Scientist: The site on this target, a FeoA-like domain protein from Alphaproteobacteria associated with ferrous iron transport, has a single aromatic phenylalanine lying near a β-strand. The binder is a nanobody, numbered sequentially rather than by an antibody scheme.

The target is: MRLTDLPLRQPAFVETIDWESLSSVEGQRLREFGLCEGASVEALHHGGLLGRGPLAVKIGRMTIAMRRTHAAAVEVSTGPQEAQA

The starting nanobody is: EVQLVESGGGLVQPGGSLRLSCAASGRTDNTIMVGWYRQAPGKGRELVAGIIIKLGMIGYADSVKGRFTISRDNAKNTLYLQMNSLRPEDTAVYYCAFELSLLVGHKETSTIYWGQGTLVTVSS

Computed backbone of the complex, before any changes:
């Protein structure tokens, strides 16, 4: 499922990240923020009016605010309760 | 070539506030990340707060979230860290960092520029 579809406070893991516009150096910086395949992730809250603003997520030891368009490009899997498509 | 000058550190009581500033001079038009790091005595340097410019992505270490706020003033080319509700464990030398991309031939690479650091001491 997409990170934008993850229920709040539902633990999950990053499966893939597909931000086509990123350079290799920008991708390496994301890894320093903890955002990489296999990272633990949890959606904390949806910002803005009607949840249309930035998504706040906990990733490892970091709390990250990201735009919803970027969050939508992150595929996640929940634990054994849900099959990954 | 970029030079960074930090300011705003000092001695403050627990629960107090400080605002750190980092003035950048030189060419910063290809900056990919700006951030504040800190290093407590006997420990490694850790990322406290950062902004990935292209994505508008802002990250905070869990130990400071809700207490610290990173911000930029693009007109002054200055990075700030507002530190509220300070605790003794926040005592460290704080460094600002600007990471710039550059092309060497056809290969993209990056360089991180660091300030000299500003000491923050939180103690009674």
């Amino acid at each position: 499922m997409r990170l934008t579809d993850l229920p709040l406070r539902q633990p999950a893991f990053v499966e893939t990240i597909d931000w086509e516009s990123l350079s290799s150096v920008e991708g390496q910086r994301l890894r320093e923020f903890g955002l990489c395949e296999g990272a633990s992730v949890e959606a904390l809250h949806h910002g803005g009016l009607l949840g249309r603003g930035p998504l706040a997520v906990k990733i490892g030891r970091m709390t990250i605010a990201m735009r919803r368009t970027h969050a939508a490009a992150v595929e996640v899997s929940t634990g054994p309760q849900e099959a990954q498509a | 070539e970029v030079q960074l000058v930090e300011s705003g550190g000092g001695l403050v009581q627990p629960g107090g506030s400080l605002r750190l500033s980092c003035a950048a001079s030189g060419r910063t038009d290809n900056t990919i990340m700006v951030g504040w790091y800190r290093q407590a005595p006997g420990k490694g340097r850790e990322l406290v707060a950062g902004i990935i410019i292209k994505l508008g992505m802002i990250g905070y270490a869990d130990s400071v979230k809700g207490r610290f706020t990173i911000s930029r003033d693009n007109a002054k080319n200055t990075l700030y860290l507002q530190m509220n509700s300070l605790r003794p464990e926040d005592t460290a030398v704080y460094y600002c960092a600007f990471e710039l991309s550059l092309l060497v031939g056809h290969k993209e690479t990056s360089t991180i520029y660091w300030g000299q650091g500003t000491l923050v001491t939180v103690s009674s």

How do they meet?

Colleague: Every structure and binding outcome here is a computer prediction, not a measurement. That phenylalanine, target Phe33, sits in a helix and touches binder Met33, Leu47 and Ile52. Binder Ile58 and Tyr60 pair backbone to backbone with target strand residues Ala65 and Thr63. Salt bridges join binder Lys54, Asp62 and Glu99 to target Glu26, Lys58 and Arg29, respectively. The starting nanobody is our working design until something outranks it.

Scientist: What does G50Y+L55I do?

Colleague: It ranks far lower, with no reliable binding pose. Both swaps are in CDR2, where Gly50 grazes target Phe33 and Leu55 nestles against target Trp19, Leu22, Leu30 and His70. Tyrosine may be too large for the glycine's space, or isoleucine's branching may fit badly; the pair doesn't separate these possibilities.

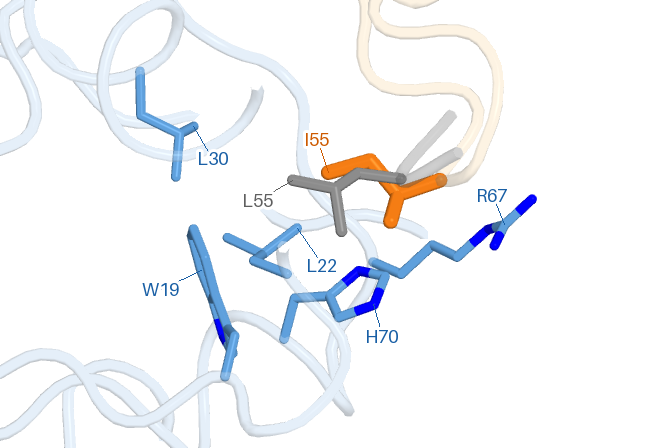
L55I overlaid on the earlier pose near target Trp19, Leu22, Leu30 and His70, with the old side chain gray, the new one orange and target residues blue. Each close-up shows one of several predicted models, with close polar atoms joined by dashes; the discussion ignores those that don't recur across predictions.

Scientist: And L55M?

Colleague: This mutant is predicted to bind more weakly. Methionine reaches the same target residues as leucine and adds backbone hydrogen bonds to Arg67 and His70, while binder Leu47 loses target Met62. The contacts don't clearly explain the drop, though a more flexible side chain may cost more to hold still.

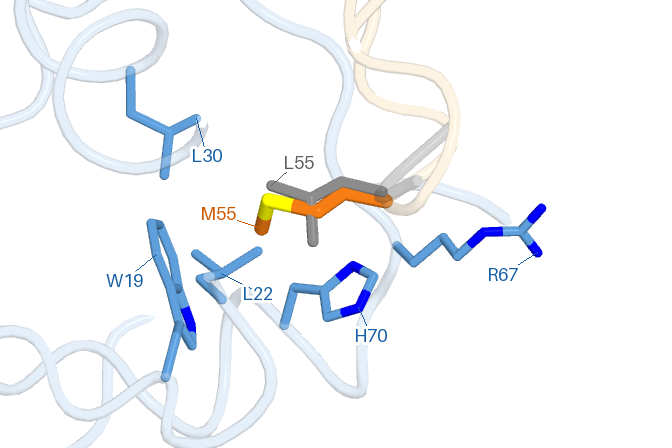
L55M beside target Trp19, Leu22, Leu30, Arg67 and His70.

Scientist: How does K54I+G59W fare?

Colleague: It is a much poorer predicted binder, and its placement is uncertain. In CDR2, Lys54 hydrogen-bonds to the backbone of target Ser21 and bridges to Glu26; isoleucine's side chain can do neither. Gly59 lies close to target Phe33 and the strand from Met62 to Ile64, where tryptophan may not fit. Either swap could be responsible.

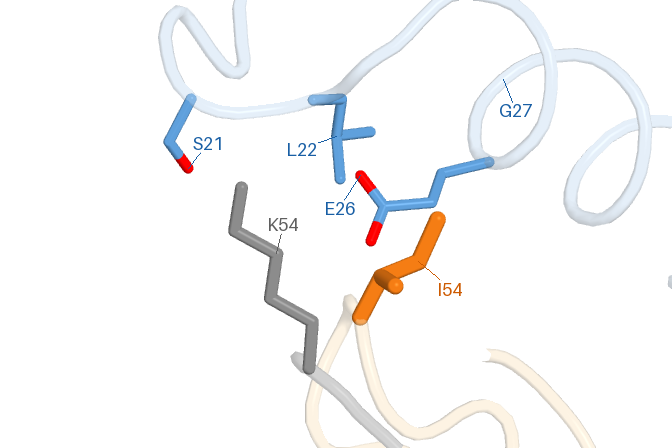
K54I overlaid on the earlier pose near target Ser21, Leu22 and Glu26.

Scientist: What about I58V+G59N?

Colleague: The pair is predicted to destabilize the complex severely, leaving no trustworthy pose. Binder Ile58 holds target Ala65 through its backbone, which valine should also manage. I suspect asparagine crowds the strand pairing at position 59, but neither swap appears alone.

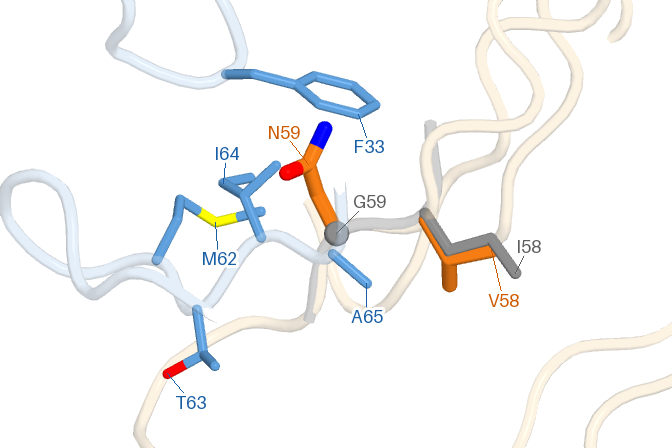
I58V+G59N overlaid on the earlier pose near target Phe33 and Met62 through Ala65.

Scientist: What happens with S101I?

Colleague: Predicted binding is essentially unchanged. Ser101 in CDR3 has no lasting contact with the target, whereas isoleucine reaches target Val25, and binder Met57 picks up target Phe33. The added hydrophobic contact brings no clear benefit, so the working design keeps serine.

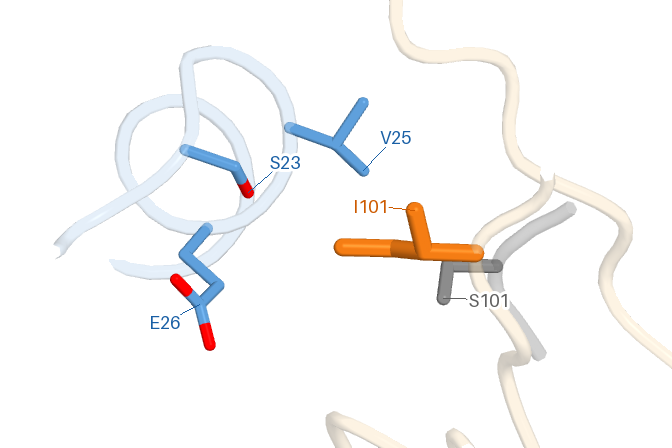
S101I beside target Ser23, Val25 and Glu26.

Scientist: And K54Y+S101G?

Colleague: That ranks much lower, with no dependable pose. Tyrosine lacks the charge that binder Lys54 offers target Glu26. Ser101 has no persistent contact to lose, although glycine could loosen CDR3, so the blame remains unassigned.

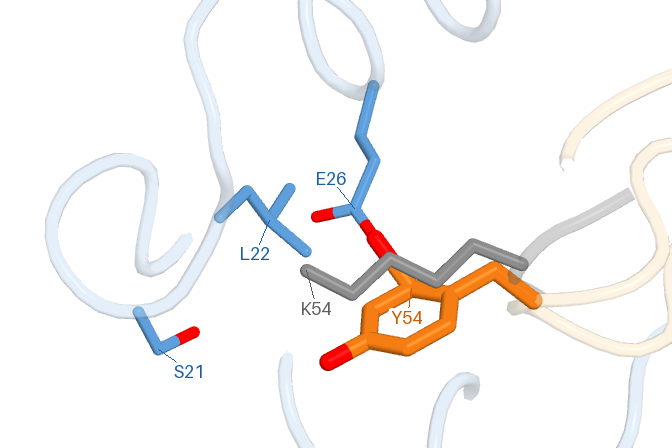
K54Y beside target Ser21, Leu22 and Glu26.

Scientist: What does S110L do?

Colleague: It is predicted to bind far more weakly, and no convincing pose emerges. Ser110 in CDR3 rests against target Val25. Leucine might seem a natural partner for valine, but there may be room for only a small side chain, or the loop may need serine to hold its shape.

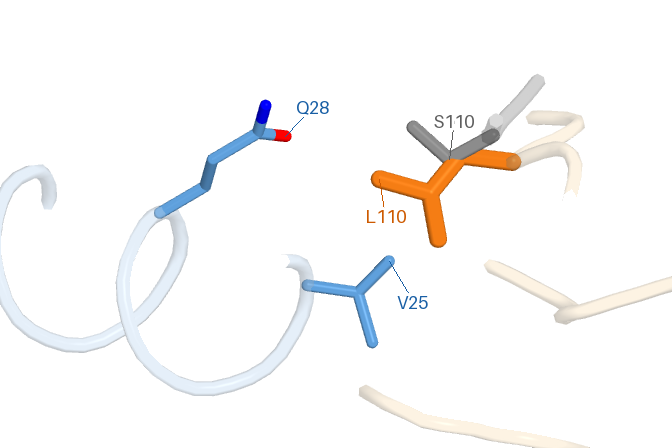
S110L beside target Val25 and Gln28.

Scientist: How about E108L?

Colleague: The mutant is a poorer predicted binder. Glu108, also in CDR3, hydrogen-bonds to target Ser23 and leans on Val25, while leucine only brushes them. Binder Leu55 gains a backbone hydrogen bond to target Arg67, apparently without making up the difference. A greasy side chain may be poorly suited to this edge of the interface.

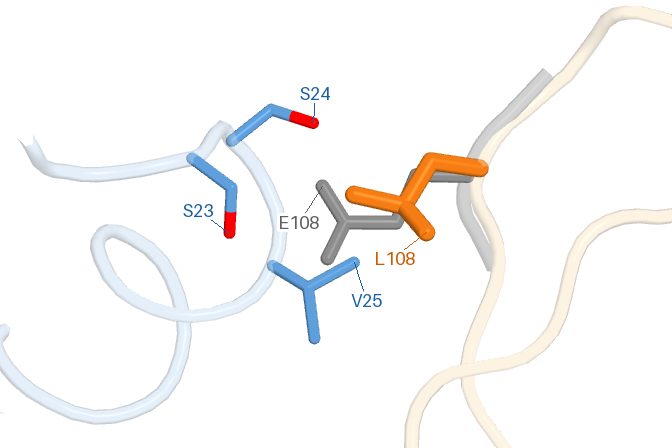
E108L beside target Ser23, Ser24 and Val25.

Scientist: Where does M57I+I112T land?

Colleague: It ranks lower. Met57 in CDR2 lies against target Trp19, Leu30, Ile64 and Met66; the shorter isoleucine keeps Trp19 and Met66 and adds Phe33, but loses Leu30 and Ile64. In CDR3, Thr112 gives up isoleucine's faint contact with target Arg29. Neighbouring contacts shift too, so poorer filling at position 57 is only one possible cause.

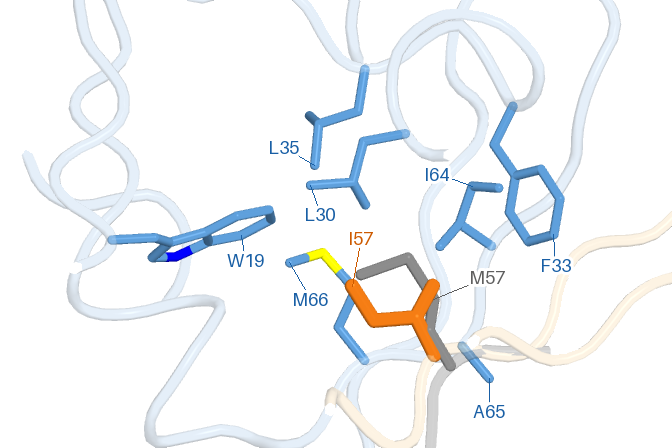
M57I beside target Trp19, Leu30, Phe33, Ile64 and Met66.

Scientist: And I52L+G59P?

Colleague: Together they are predicted to destabilize the complex. In CDR2, Leu52 keeps isoleucine's contacts with target Arg29, Leu30 and Phe33, and Pro59 settles against target Phe33 and Ile64. However, framework Tyr37 loses its hydrogen bond and other contact with target Glu32. The binder may sit a little differently, giving up an existing interaction to accommodate the swaps.

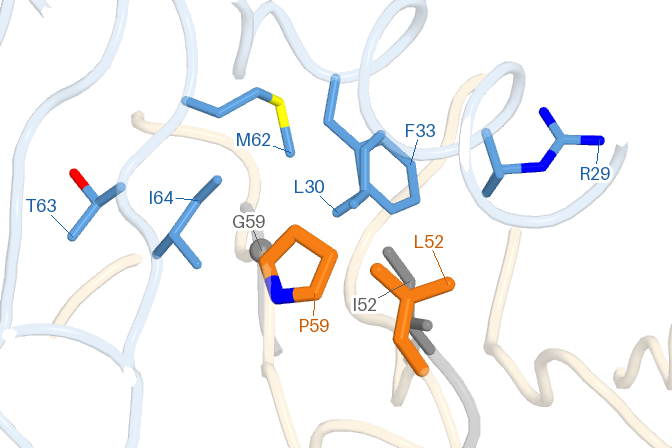
I52L+G59P beside target Arg29, Leu30, Phe33 and Ile64.

Scientist: What of S101T+I112V?

Colleague: This one is predicted to bind more weakly. Neither new CDR3 residue engages the target consistently, and Ile112's light touch on target Arg29 disappears. Binder Glu108 also loses its hydrogen bond to target Ser23, while binder Leu47 and Met57 gain contacts. An indirect effect on the loop is possible, but the contacts don't settle it.

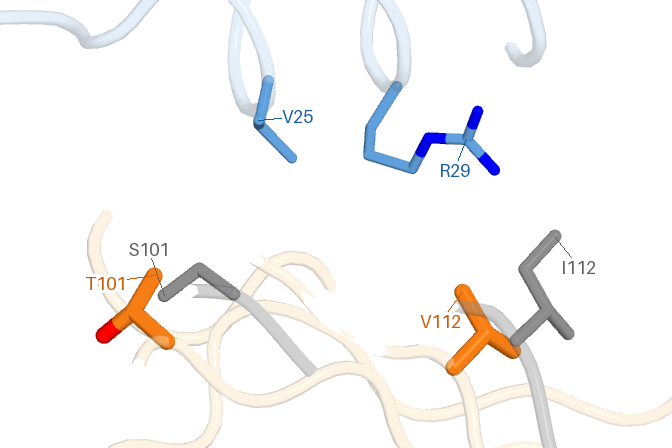
S101T+I112V near target Val25 and Arg29.

Scientist: How does K54Y+I58L come out?

Colleague: It ranks far lower, without a credible pose. Tyrosine again replaces the lysine facing target Ser21 and Glu26, while leucine should still permit the backbone bond to target Ala65. Both mutants containing K54Y fall sharply, which casts suspicion on the ring, though each carries another swap.

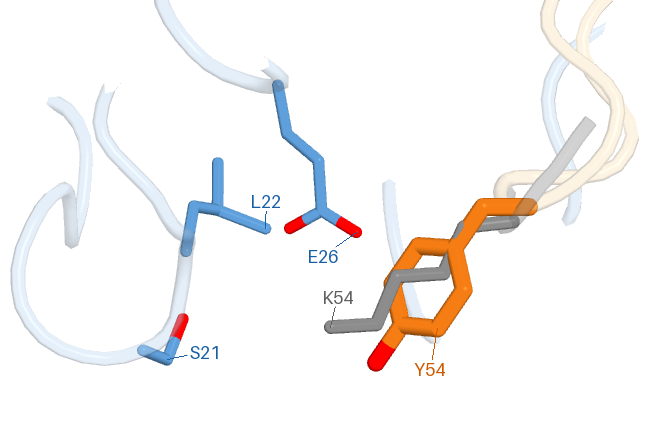
K54Y near target Ser21, Leu22 and Glu26.

Scientist: What about I52E?

Colleague: It is predicted to destabilize the complex greatly, and the binder has no well-defined placement. Binder Ile52 covers target Leu30 and Phe33 as well as Arg29. Although that arginine is positive, glutamate probably pays heavily for shedding water against the hydrophobic neighbours.

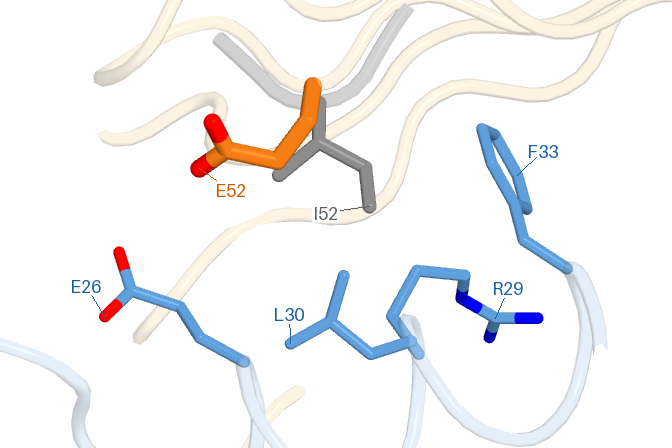
I52E overlaid on the earlier pose near target Glu26, Arg29, Leu30 and Phe33.

Scientist: And M33Y+K54Q?

Colleague: This mutant is predicted to bind more tightly and becomes the working design. In CDR1, Tyr33 keeps methionine's partners, target Arg29 and Phe33, and a ring can suit both arginine and another aromatic. Gln54 gives up target Ser21 and the Glu26 salt bridge, but gains a backbone hydrogen bond to Arg67. Elsewhere, binder Ile52 reaches target Glu26 and binder Glu108 lets go of target Ser23. Neither swap can take sole credit, but this combination evidently doesn't need the salt bridge.

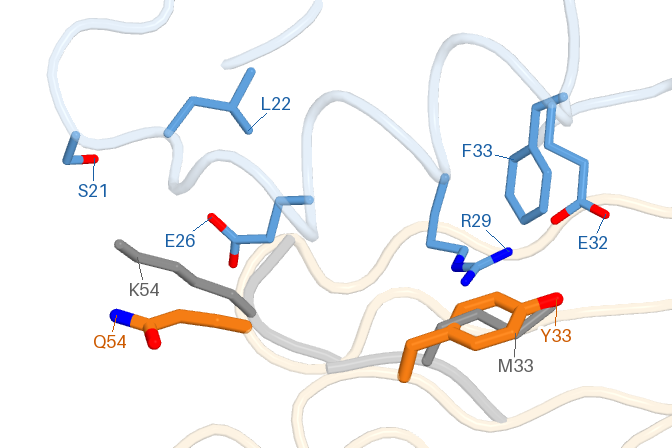
M33Y+K54Q beside target Ser21, Glu26, Arg29 and Phe33.

Scientist: What does Q54R+E108N do?

Colleague: It ranks higher than the working design, and both swaps carry forward. Arg54 retains the backbone bond to target Arg67 while restoring the hydrogen bond to Ser21's backbone and the salt bridge with Glu26. Binder position 108 has no regular target contact before or after. Arginine's reach and charge offer the likelier explanation, though asparagine could help indirectly.

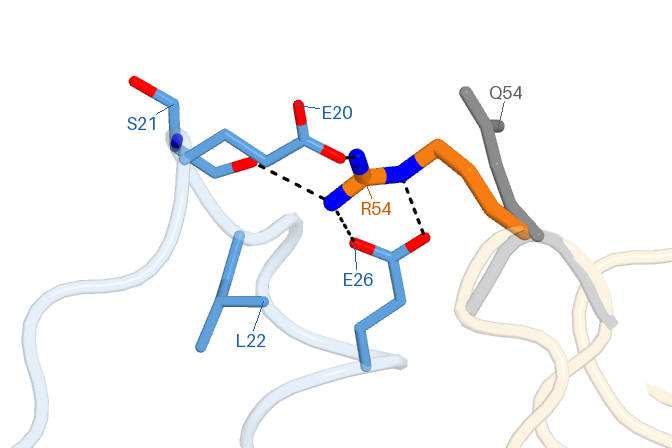
Q54R beside target Glu20, Ser21, Leu22 and Glu26.

Scientist: How about M57E?

Colleague: The swap is predicted to stabilize the complex, so it joins the working design. Methionine here touches target Trp19, Leu30, Phe33, Ile64 and Met66. Glutamate keeps only Met66 of those, but lies along target Arg67 and His70, hydrogen-bonding to the arginine's backbone and to the histidine. Binder Leu55 loses target Leu22 and His70. The new polar bonds seem to outweigh the lost packing, perhaps because this position borders both hydrophobic and polar surface.

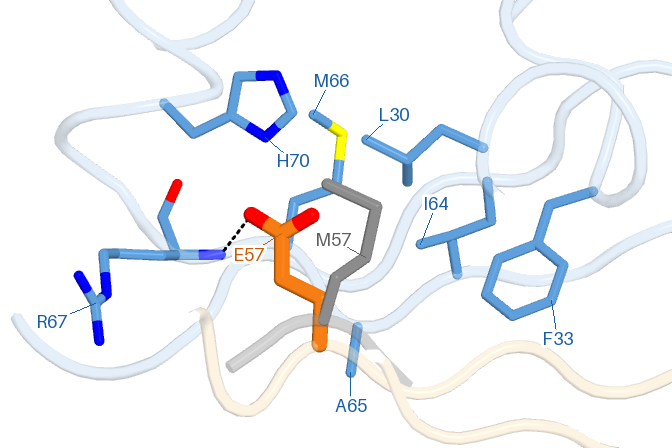
M57E beside target Leu30, Phe33, Met66, Arg67 and His70.

Scientist: And I32L+I58T?

Colleague: It ranks about level, and the working design stays as it is. Leu32 in CDR1 touches target Val25 just as isoleucine does. Thr58 preserves the backbone hydrogen bond with target Ala65, consistent with that position contributing mainly through its main chain.

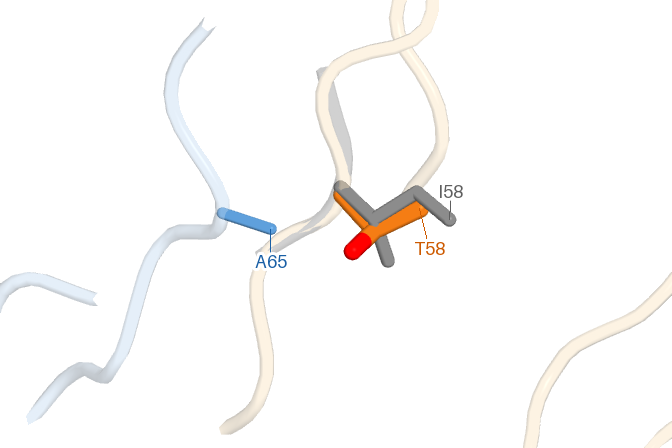
I58T beside target Ala65.

Scientist: What happens with E57I?

Colleague: The result is a poorer predicted binder. Isoleucine contacts target Leu30, Phe33 and Met66, and binder Leu55 regains target His70, but glutamate's hydrogen bonds to Arg67 and His70 vanish. Glutamate thus outranks both methionine and isoleucine, supporting the inference that polar partners matter more than hydrophobic cover here.

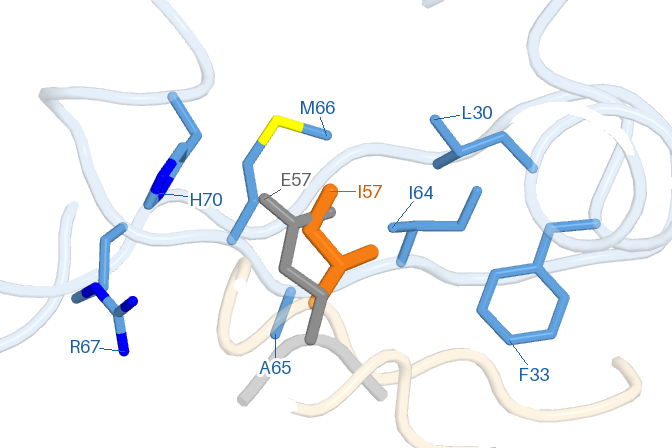
E57I beside target Leu30, Phe33, Met66, Arg67 and His70.

Scientist: What about R54S+L55T?

Colleague: It is predicted to bind much more weakly. Ser54 hydrogen-bonds to target Glu26, but loses arginine's salt bridge and its bonds to Ser21 and Arg67. Thr55 touches target Glu26, Arg67 and His70, yet lacks Leu55's backbone bond to Arg67. Binder Ile52 also loses target Glu26, and binder Glu99 loses target Val25. The shorter pair probably anchors CDR2 less well, though their separate shares are unknown.

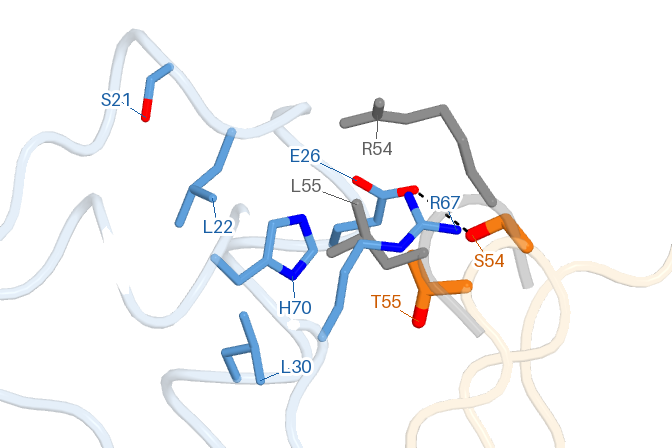
R54S+L55T beside target Ser21, Glu26, Arg67 and His70.

Scientist: Which design comes out best overall?

Colleague: The one carrying M33Y+K54R+M57E+E108N relative to the start. It is a far better predicted binder than the starting nanobody, with a confidently modelled interface.

Its sequence is: EVQLVESGGGLVQPGGSLRLSCAASGRTDNTIYVGWYRQAPGKGRELVAGIIIRLGEIGYADSVKGRFTISRDNAKNTLYLQMNSLRPEDTAVYYCAFELSLLVGHKNTSTIYWGQGTLVTVSS

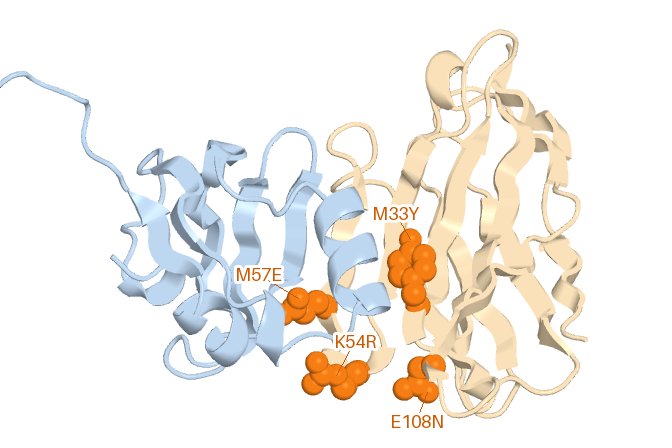
The whole final complex, with the target pale blue, the binder pale orange and side chains that differ from the start as orange spheres.

Scientist: So what does this target want from a binder?

Colleague: The predictions favor hydrophobic cover over target Leu30, Phe33 and the stem of Arg29, supplied by binder Ile52, Tyr33 and Leu47. Along the target strand, they favor backbone pairing from binder positions 58 and 60, with glycine retained between them. Binder Tyr37, Asp62 and Glu99 provide polar links to target Glu32, Lys58 and Arg29, though no swap tests them.

In CDR2, the favored arrangement is a long polar side chain at 54, with arginine reaching target Ser21 and Glu26, leucine at 55, and glutamate at 57 to hydrogen-bond with target Arg67 and His70. The evidence for Glu57 is direct, whereas Tyr33, Arg54 and Asn108 each arrive with another swap.

The predictions argue against glutamate at binder position 52, methionine at 55, isoleucine at 57 and leucine at 108 or 110. With less certainty, because the swaps come in pairs, they also discourage replacing Gly50 or Gly59 and putting isoleucine, tyrosine or serine at 54.